# Designing a nanobody against a DUF402 domain-containing protein

The target, a DUF402 domain-containing protein from an Anaerolineales bacterium: MRPRATAQSWRIKPMPAQTHALLIAGTYSSQEMQQIALGFIPVDQQDRWFLYFADGWLHVHRSWTGTCIFQLQLTPAEDGGFQTETLIVNRDPAEYRMTDDEYNVALVSYLIDHLLLNRFAELPLPGKMSDADAARHRQHVMGSKPGGSIRLNIVNGQ

The starting nanobody (VHH): QVQLQESGGGLVQPGGSLRLSCAASGSTVSLPFMGWYRQAPGKQRELVAAINELGPRNYADSVKGRFTISRDNAKNTVYLQMNSLKPEDTAVYYCTADSDSEFYDYWGQGTQVTVSS

Numbering runs sequentially along each chain, without an antibody numbering scheme. Every structure and binding effect described here is a computational prediction, not a measurement.

The site on the target combines loop residues, including Arg11, Gln45, Gln46, Arg48, Trp64, Thr65 and Pro93 to Met98, with Arg62 on a strand and a helical surface bearing Asp133, Arg136, His137, Gln139 and His140. The starting nanobody cannot be placed reliably on the target. Each design is compared with the parent sequence, meaning the best one so far, and all replacements are in the binder's three complementarity-determining regions (CDRs).

## p.Ala50Tyr + p.Ser101Phe

Predicted binding is weaker with p.Ala50Tyr + p.Ser101Phe. Small side chains in CDR2 and CDR3 become aromatic rings, which need much more room. Neither sequence has a dependable pose, so contacts cannot explain the loss.

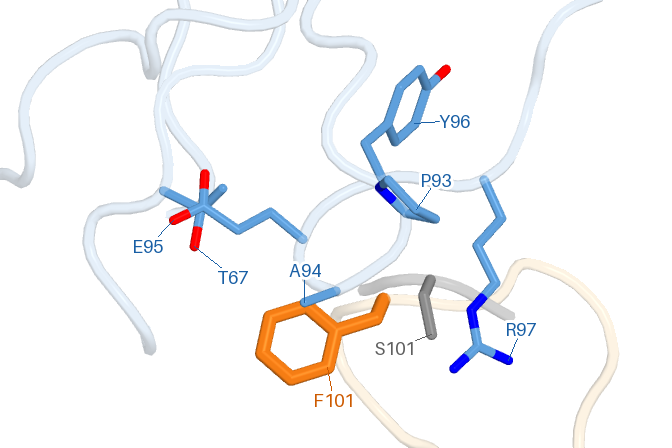
The p.Ser101Phe replacement near target Thr67 and Pro93 to Arg97, with the old side chain gray, the new one orange and target residues blue. Dashes in these pictures mark polar contacts in a single prediction; the description keeps to bonds found in a majority of the models.

## p.Phe103Leu + p.Tyr104Trp

The predicted effect of p.Phe103Leu + p.Tyr104Trp is negative. One CDR3 ring gives way to a branched aliphatic chain while its neighbor grows, and the binder's placement remains uncertain.

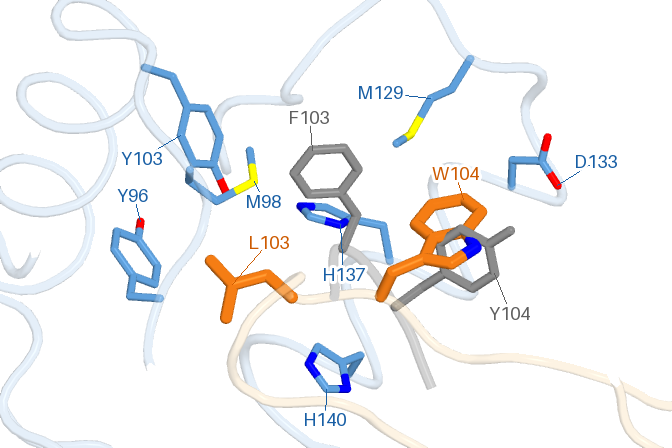
The p.Phe103Leu + p.Tyr104Trp replacements with target Tyr96, Met129, His137 and His140.

## p.Phe33Ile

On its own, p.Phe33Ile weakens predicted binding. This CDR1 position stays hydrophobic but loses its flat ring. Shape may matter, though there are no trustworthy contacts to show how.

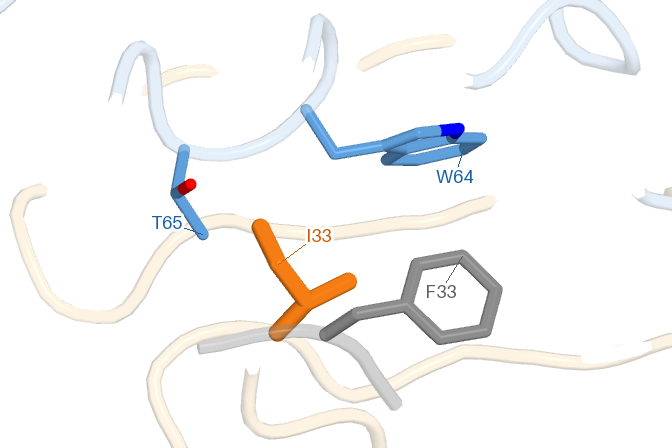
The p.Phe33Ile replacement beside target Trp64 and Thr65.

## p.Leu54Phe + p.Asp98Glu

With p.Leu54Phe + p.Asp98Glu, predicted binding is essentially unchanged. Adding a ring in CDR2 and lengthening an acid in CDR3 leaves the pose unresolved, and neither replacement is kept.

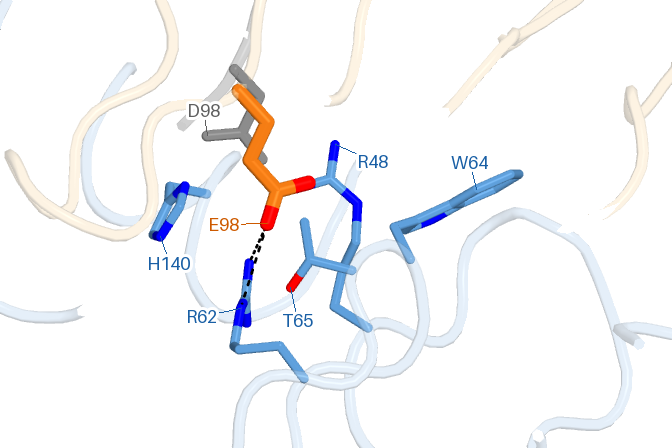
The p.Asp98Glu replacement with target Arg48, Arg62 and His140.

## p.Asp98Leu + p.Ser101Trp + p.Tyr104His

Together, p.Asp98Leu + p.Ser101Trp + p.Tyr104His have a negative predicted effect. CDR3 loses a charge, gains a bulky indole and trades a phenol for an imidazole. Their contributions cannot be separated, and no reliable pose emerges.

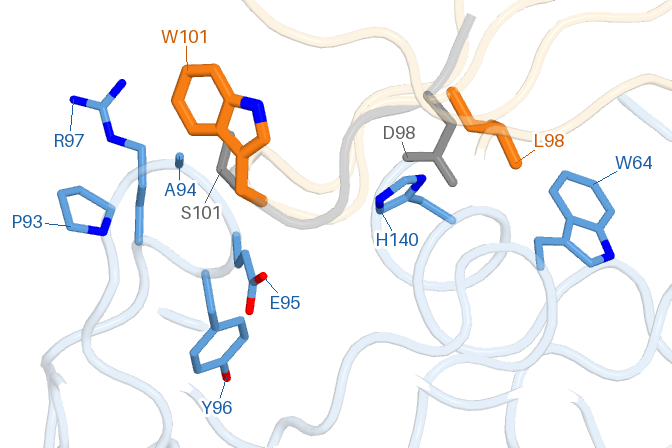
The p.Asp98Leu + p.Ser101Trp replacements with target Trp64, Pro93 to Arg97 and His140.

## p.Ser101Ala

Predicted binding is stronger with p.Ser101Ala, and this design becomes the parent sequence. The binder now adopts a credible pose, in which its CDR3 Ala101 rests against target Glu95 and Arg97 and forms backbone-to-backbone hydrogen bonds with them.

Only a hydroxyl has been removed. Burying a hydroxyl without a partner is costly, so a plain methyl group may let the backbones approach more easily.

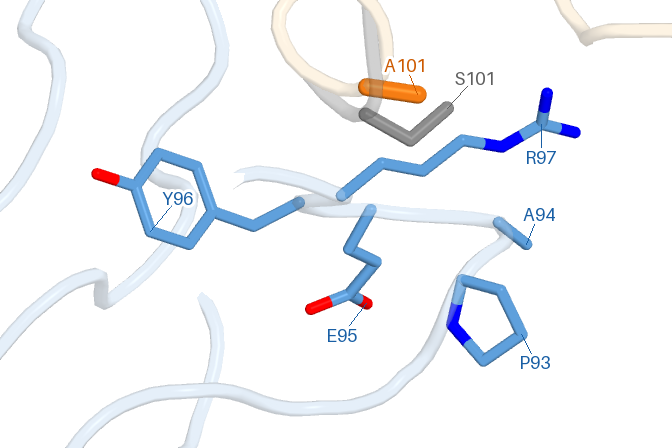
The p.Ser101Ala replacement beside target Pro93 to Arg97.

## p.Leu54Gly + p.Ala101Thr

The pair p.Leu54Gly + p.Ala101Thr makes predicted binding weaker. In the parent sequence, Leu54 lies against target Lys13 and Thr65, and Ala101 pairs with the target backbone. The pose now becomes uncertain again. Threonine's branch might crowd that pairing, or glycine might loosen CDR2.

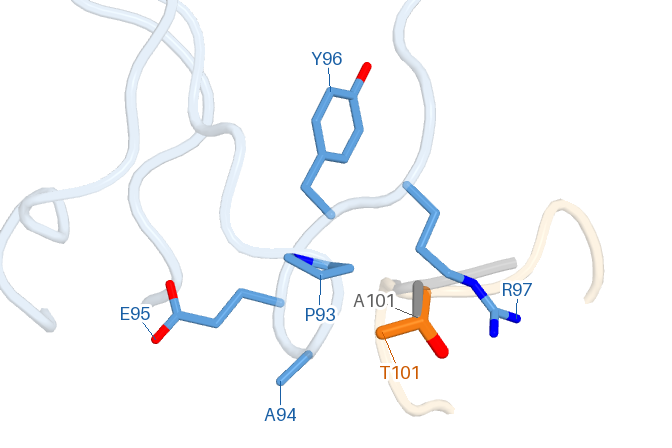
The p.Ala101Thr replacement beside target Pro93 to Arg97.

## p.Phe33Leu

For p.Phe33Leu, the predicted effect is negative. Binder Phe33 sits against target Trp64, whereas the leucine version has no dependable placement. In this sequence, the aromatic contact may help hold the binder in position.

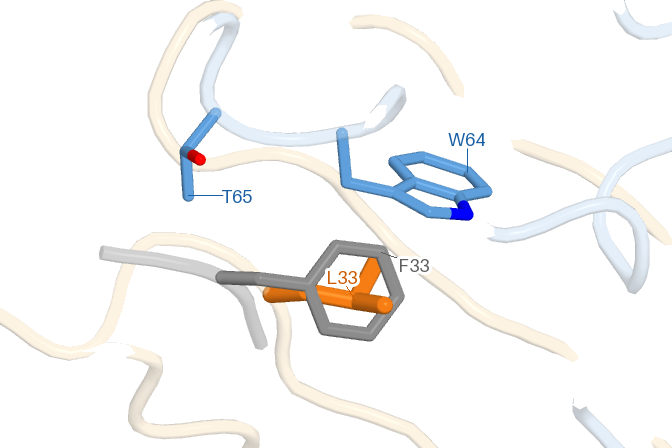
The p.Phe33Leu replacement with target Trp64 and Thr65.

## p.Phe33Tyr + p.Phe103Tyr

The predicted effect of p.Phe33Tyr + p.Phe103Tyr is neutral, so the parent sequence stays. Binder Tyr33 still meets target Trp64. Binder Phe103 nestles among target Trp49, Tyr96, Tyr103, Leu107, His137, His140 and Val141, but the more polar tyrosine instead touches target Met98 and hydrogen-bonds through its backbone to His137. Contacts elsewhere are both gained and lost, perhaps balancing out.

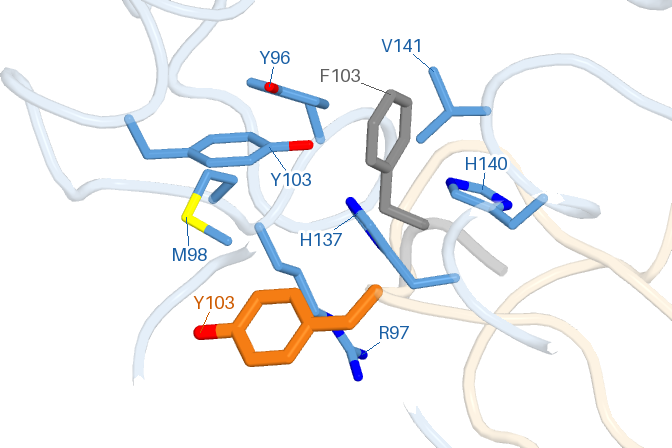
The p.Phe103Tyr replacement with target Tyr96, Met98, His137 and His140.

## p.Phe103Gly + p.Tyr104Leu

Predicted binding is much stronger with p.Phe103Gly + p.Tyr104Leu, and both are carried forward. Binder Gly103 gives up the ring's extensive packing and makes a backbone hydrogen bond to target His137. Where binder Tyr104 touches only target Arg136, leucine also reaches Asp133 and His137. Binder Tyr106 gains contact with target Arg136, although some polar contacts disappear, including the salt bridge from binder Glu102 to target Arg97.

Glycine's flexibility may let CDR3 settle against the helix, with leucine fitting its surface, but neither replacement is tested alone. A residue with many contacts is not necessarily one to preserve.

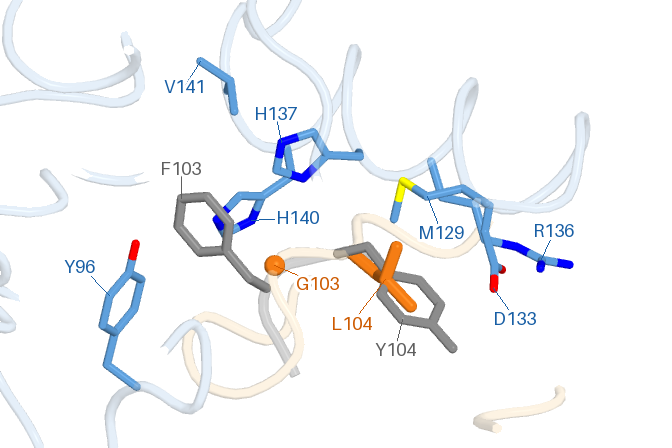
The p.Phe103Gly + p.Tyr104Leu replacements with target Asp133, Arg136, His137 and His140.

## p.Phe33Leu + p.Asn52Leu + p.Asp100Glu

The combination p.Phe33Leu + p.Asn52Leu + p.Asp100Glu has a positive predicted effect and enters the parent sequence. Binder Leu33 retains contact with target Trp64, and Leu52 in CDR2 now presses on that ring, which asparagine only grazes. In CDR3, Glu100 keeps the salt bridge to target Arg62 and the hydrogen bond to Thr65, loses the bond to Thr67 and reaches His140. Binder Ala101 loses its backbone bond to target Glu95.

Because p.Phe33Leu alone weakens predicted binding in an earlier parent sequence, its companions or the remodeled CDR3 may be compensating here.

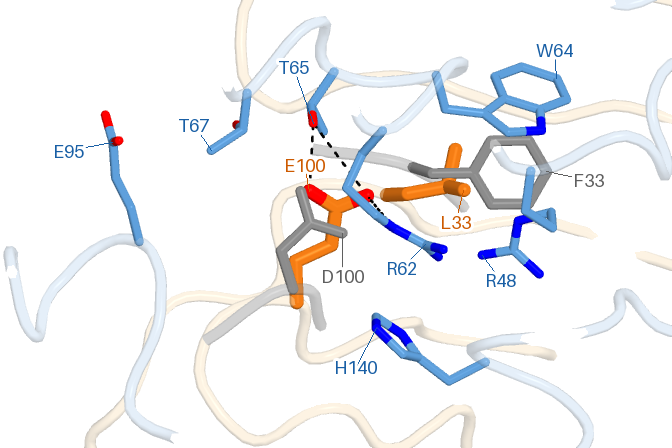
The p.Phe33Leu + p.Asp100Glu replacements with target Arg62, Trp64, Thr65 and His140.

## p.Leu52Val + p.Pro56Gln

Predicted binding holds about steady with p.Leu52Val + p.Pro56Gln, and neither is retained. The smaller valine still reaches target Trp64. In CDR2, Gln56 hydrogen-bonds to target Arg11 where proline has no lasting contact, but binder Asn58 loses its bond to target Gln45, possibly canceling the gain.

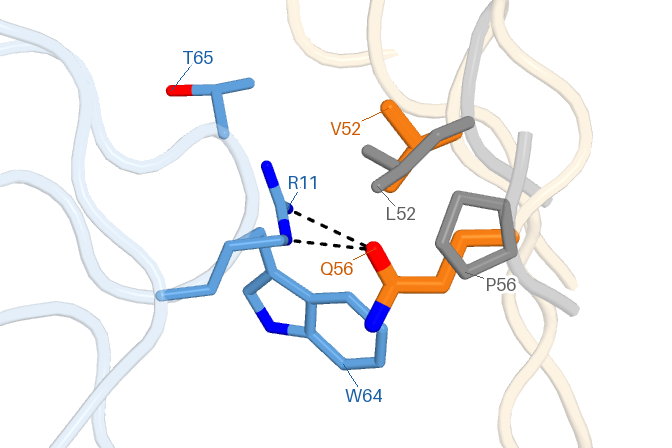
The p.Leu52Val + p.Pro56Gln replacements with target Arg11, Trp64 and Thr65.

## p.Leu33Val

The replacement p.Leu33Val makes little difference to predicted binding, and leucine stays. Valine preserves the contact with target Trp64, though binder Tyr37 no longer packs against target Gln46. A smaller hydrophobic side chain appears sufficient in this background.

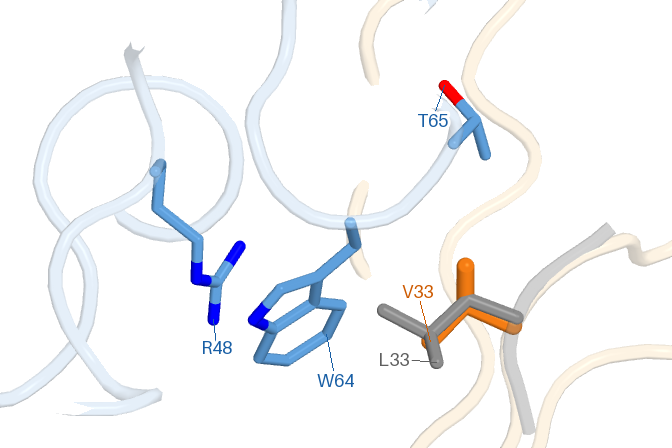
The p.Leu33Val replacement with target Arg48, Trp64 and Thr65.

## p.Pro32Asp + p.Leu52Asn + p.Asp105Ser

For p.Pro32Asp + p.Leu52Asn + p.Asp105Ser, the predicted effect is neutral and the parent sequence stands. In CDR1, Asp32 loses most of proline's contact with target Thr65. Binder Asn52 exchanges packing on target Trp64 for a hydrogen bond to its backbone. In CDR3, Ser105 keeps the backbone bond to target Arg136 but forfeits the salt bridge to Arg48, and binder Asp98 loses its bridge to target Arg62. The contacts do not explain why these losses cost so little.

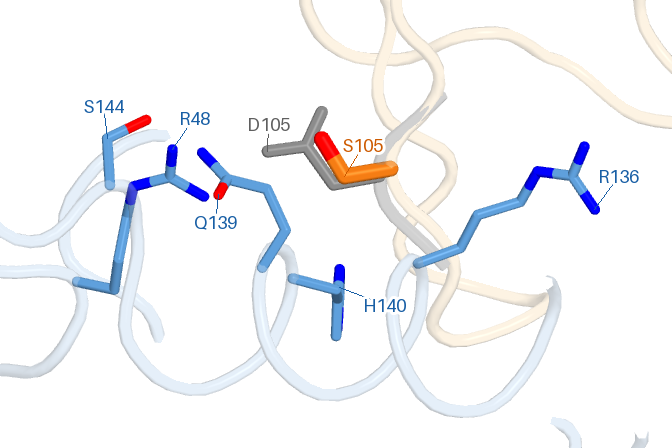
The p.Asp105Ser replacement with target Arg48, Arg136, Gln139 and His140.

## p.Ser30Ala + p.Pro56Ala

Weaker predicted binding follows p.Ser30Ala + p.Pro56Ala. Neither position, in CDR1 and CDR2 respectively, touches the target consistently before or after, so contacts offer no explanation. A change in loop shape is one possibility.

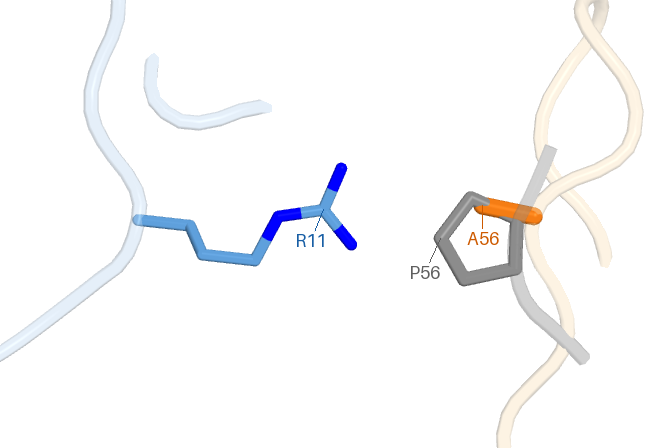
The p.Pro56Ala replacement near target Arg11.

## p.Val29Ile + p.Ser30Ala + p.Glu100Asp

The predicted effect of p.Val29Ile + p.Ser30Ala + p.Glu100Asp is strongly negative. In CDR1, residue 29 still only brushes target Arg97, and residue 30 remains without a steady partner. Binder Asp100 keeps glutamate's contacts and regains the bond to target Thr67, while binder Ala101 recovers its backbone bond to target Glu95.

However, binder Leu52 comes away from target Trp64. That may contribute, though it hardly explains so large a drop. Extra hydrogen bonds do not guarantee stronger predicted binding.

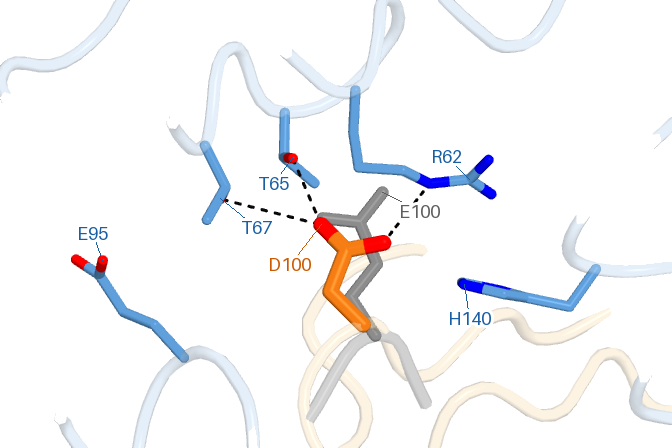
The p.Glu100Asp replacement with target Arg62, Thr65, Thr67 and His140.

## p.Leu54Asp + p.Pro56Ile

With p.Leu54Asp + p.Pro56Ile, predicted binding is stronger, and both are kept. Neither CDR2 position has a persistent contact in the parent sequence. Now binder Asp54 forms a salt bridge with target Arg11, and binder Ile56 lies against the same residue. Arginine has a charged tip on a hydrocarbon stem, so an acid and a hydrophobic neighbor plausibly complement it, although their separate contributions are unknown.

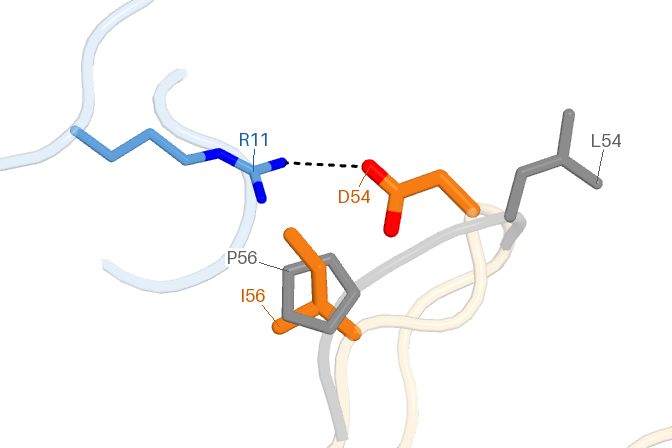
The p.Leu54Asp + p.Pro56Ile replacements with target Arg11.

## The final design

The best design overall has this sequence: QVQLQESGGGLVQPGGSLRLSCAASGSTVSLPLMGWYRQAPGKQRELVAAILEDGIRNYADSVKGRFTISRDNAKNTVYLQMNSLKPEDTAVYYCTADSEAEGLDYWGQGTQVTVSS

It carries p.Phe33Leu + p.Asn52Leu + p.Leu54Asp + p.Pro56Ile + p.Asp100Glu + p.Ser101Ala + p.Phe103Gly + p.Tyr104Leu. Its predicted binding is much stronger than the starting nanobody's, and its interface is modeled with confidence.

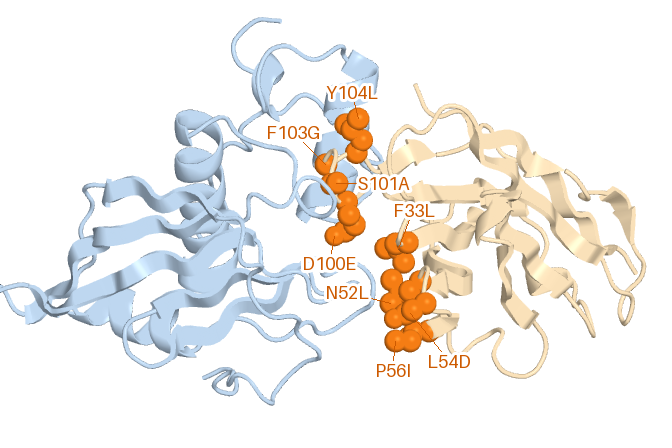
The final complex, with the target pale blue, the binder pale orange and side chains that differ from the start as orange spheres.

## What this target wants from a binder

The predictions favor a CDR3 that brings its backbone close to the target. Binder Ala101 pairs with target Arg97, while binder Gly103 and Leu104 meet the helix around target His137. Of these, only alanine's benefit is isolated.

Acids face the target's arginines in the favored design: binder Asp98 meets target Arg48 and Arg62, binder Glu100 meets Arg62, and binder Asp105 meets Arg48, though that last charge appears dispensable. For target Arg11, the predictions favor an acid at binder position 54 together with a hydrophobic residue at 56.

Around target Trp64, they favor aliphatic side chains at binder positions 33 and 52, with valine tolerated at either, although removing the ring at 33 is unfavorable in the early sequences. Binder Asn58 and framework residues Tyr37, Leu47 and Trp107 extend the interface over target Gln45, Gln46 and Gln139.

The predictions argue against side chains larger than alanine at binder position 101 and against alanine at 30. Both cautions are tentative, because those replacements appear only alongside others.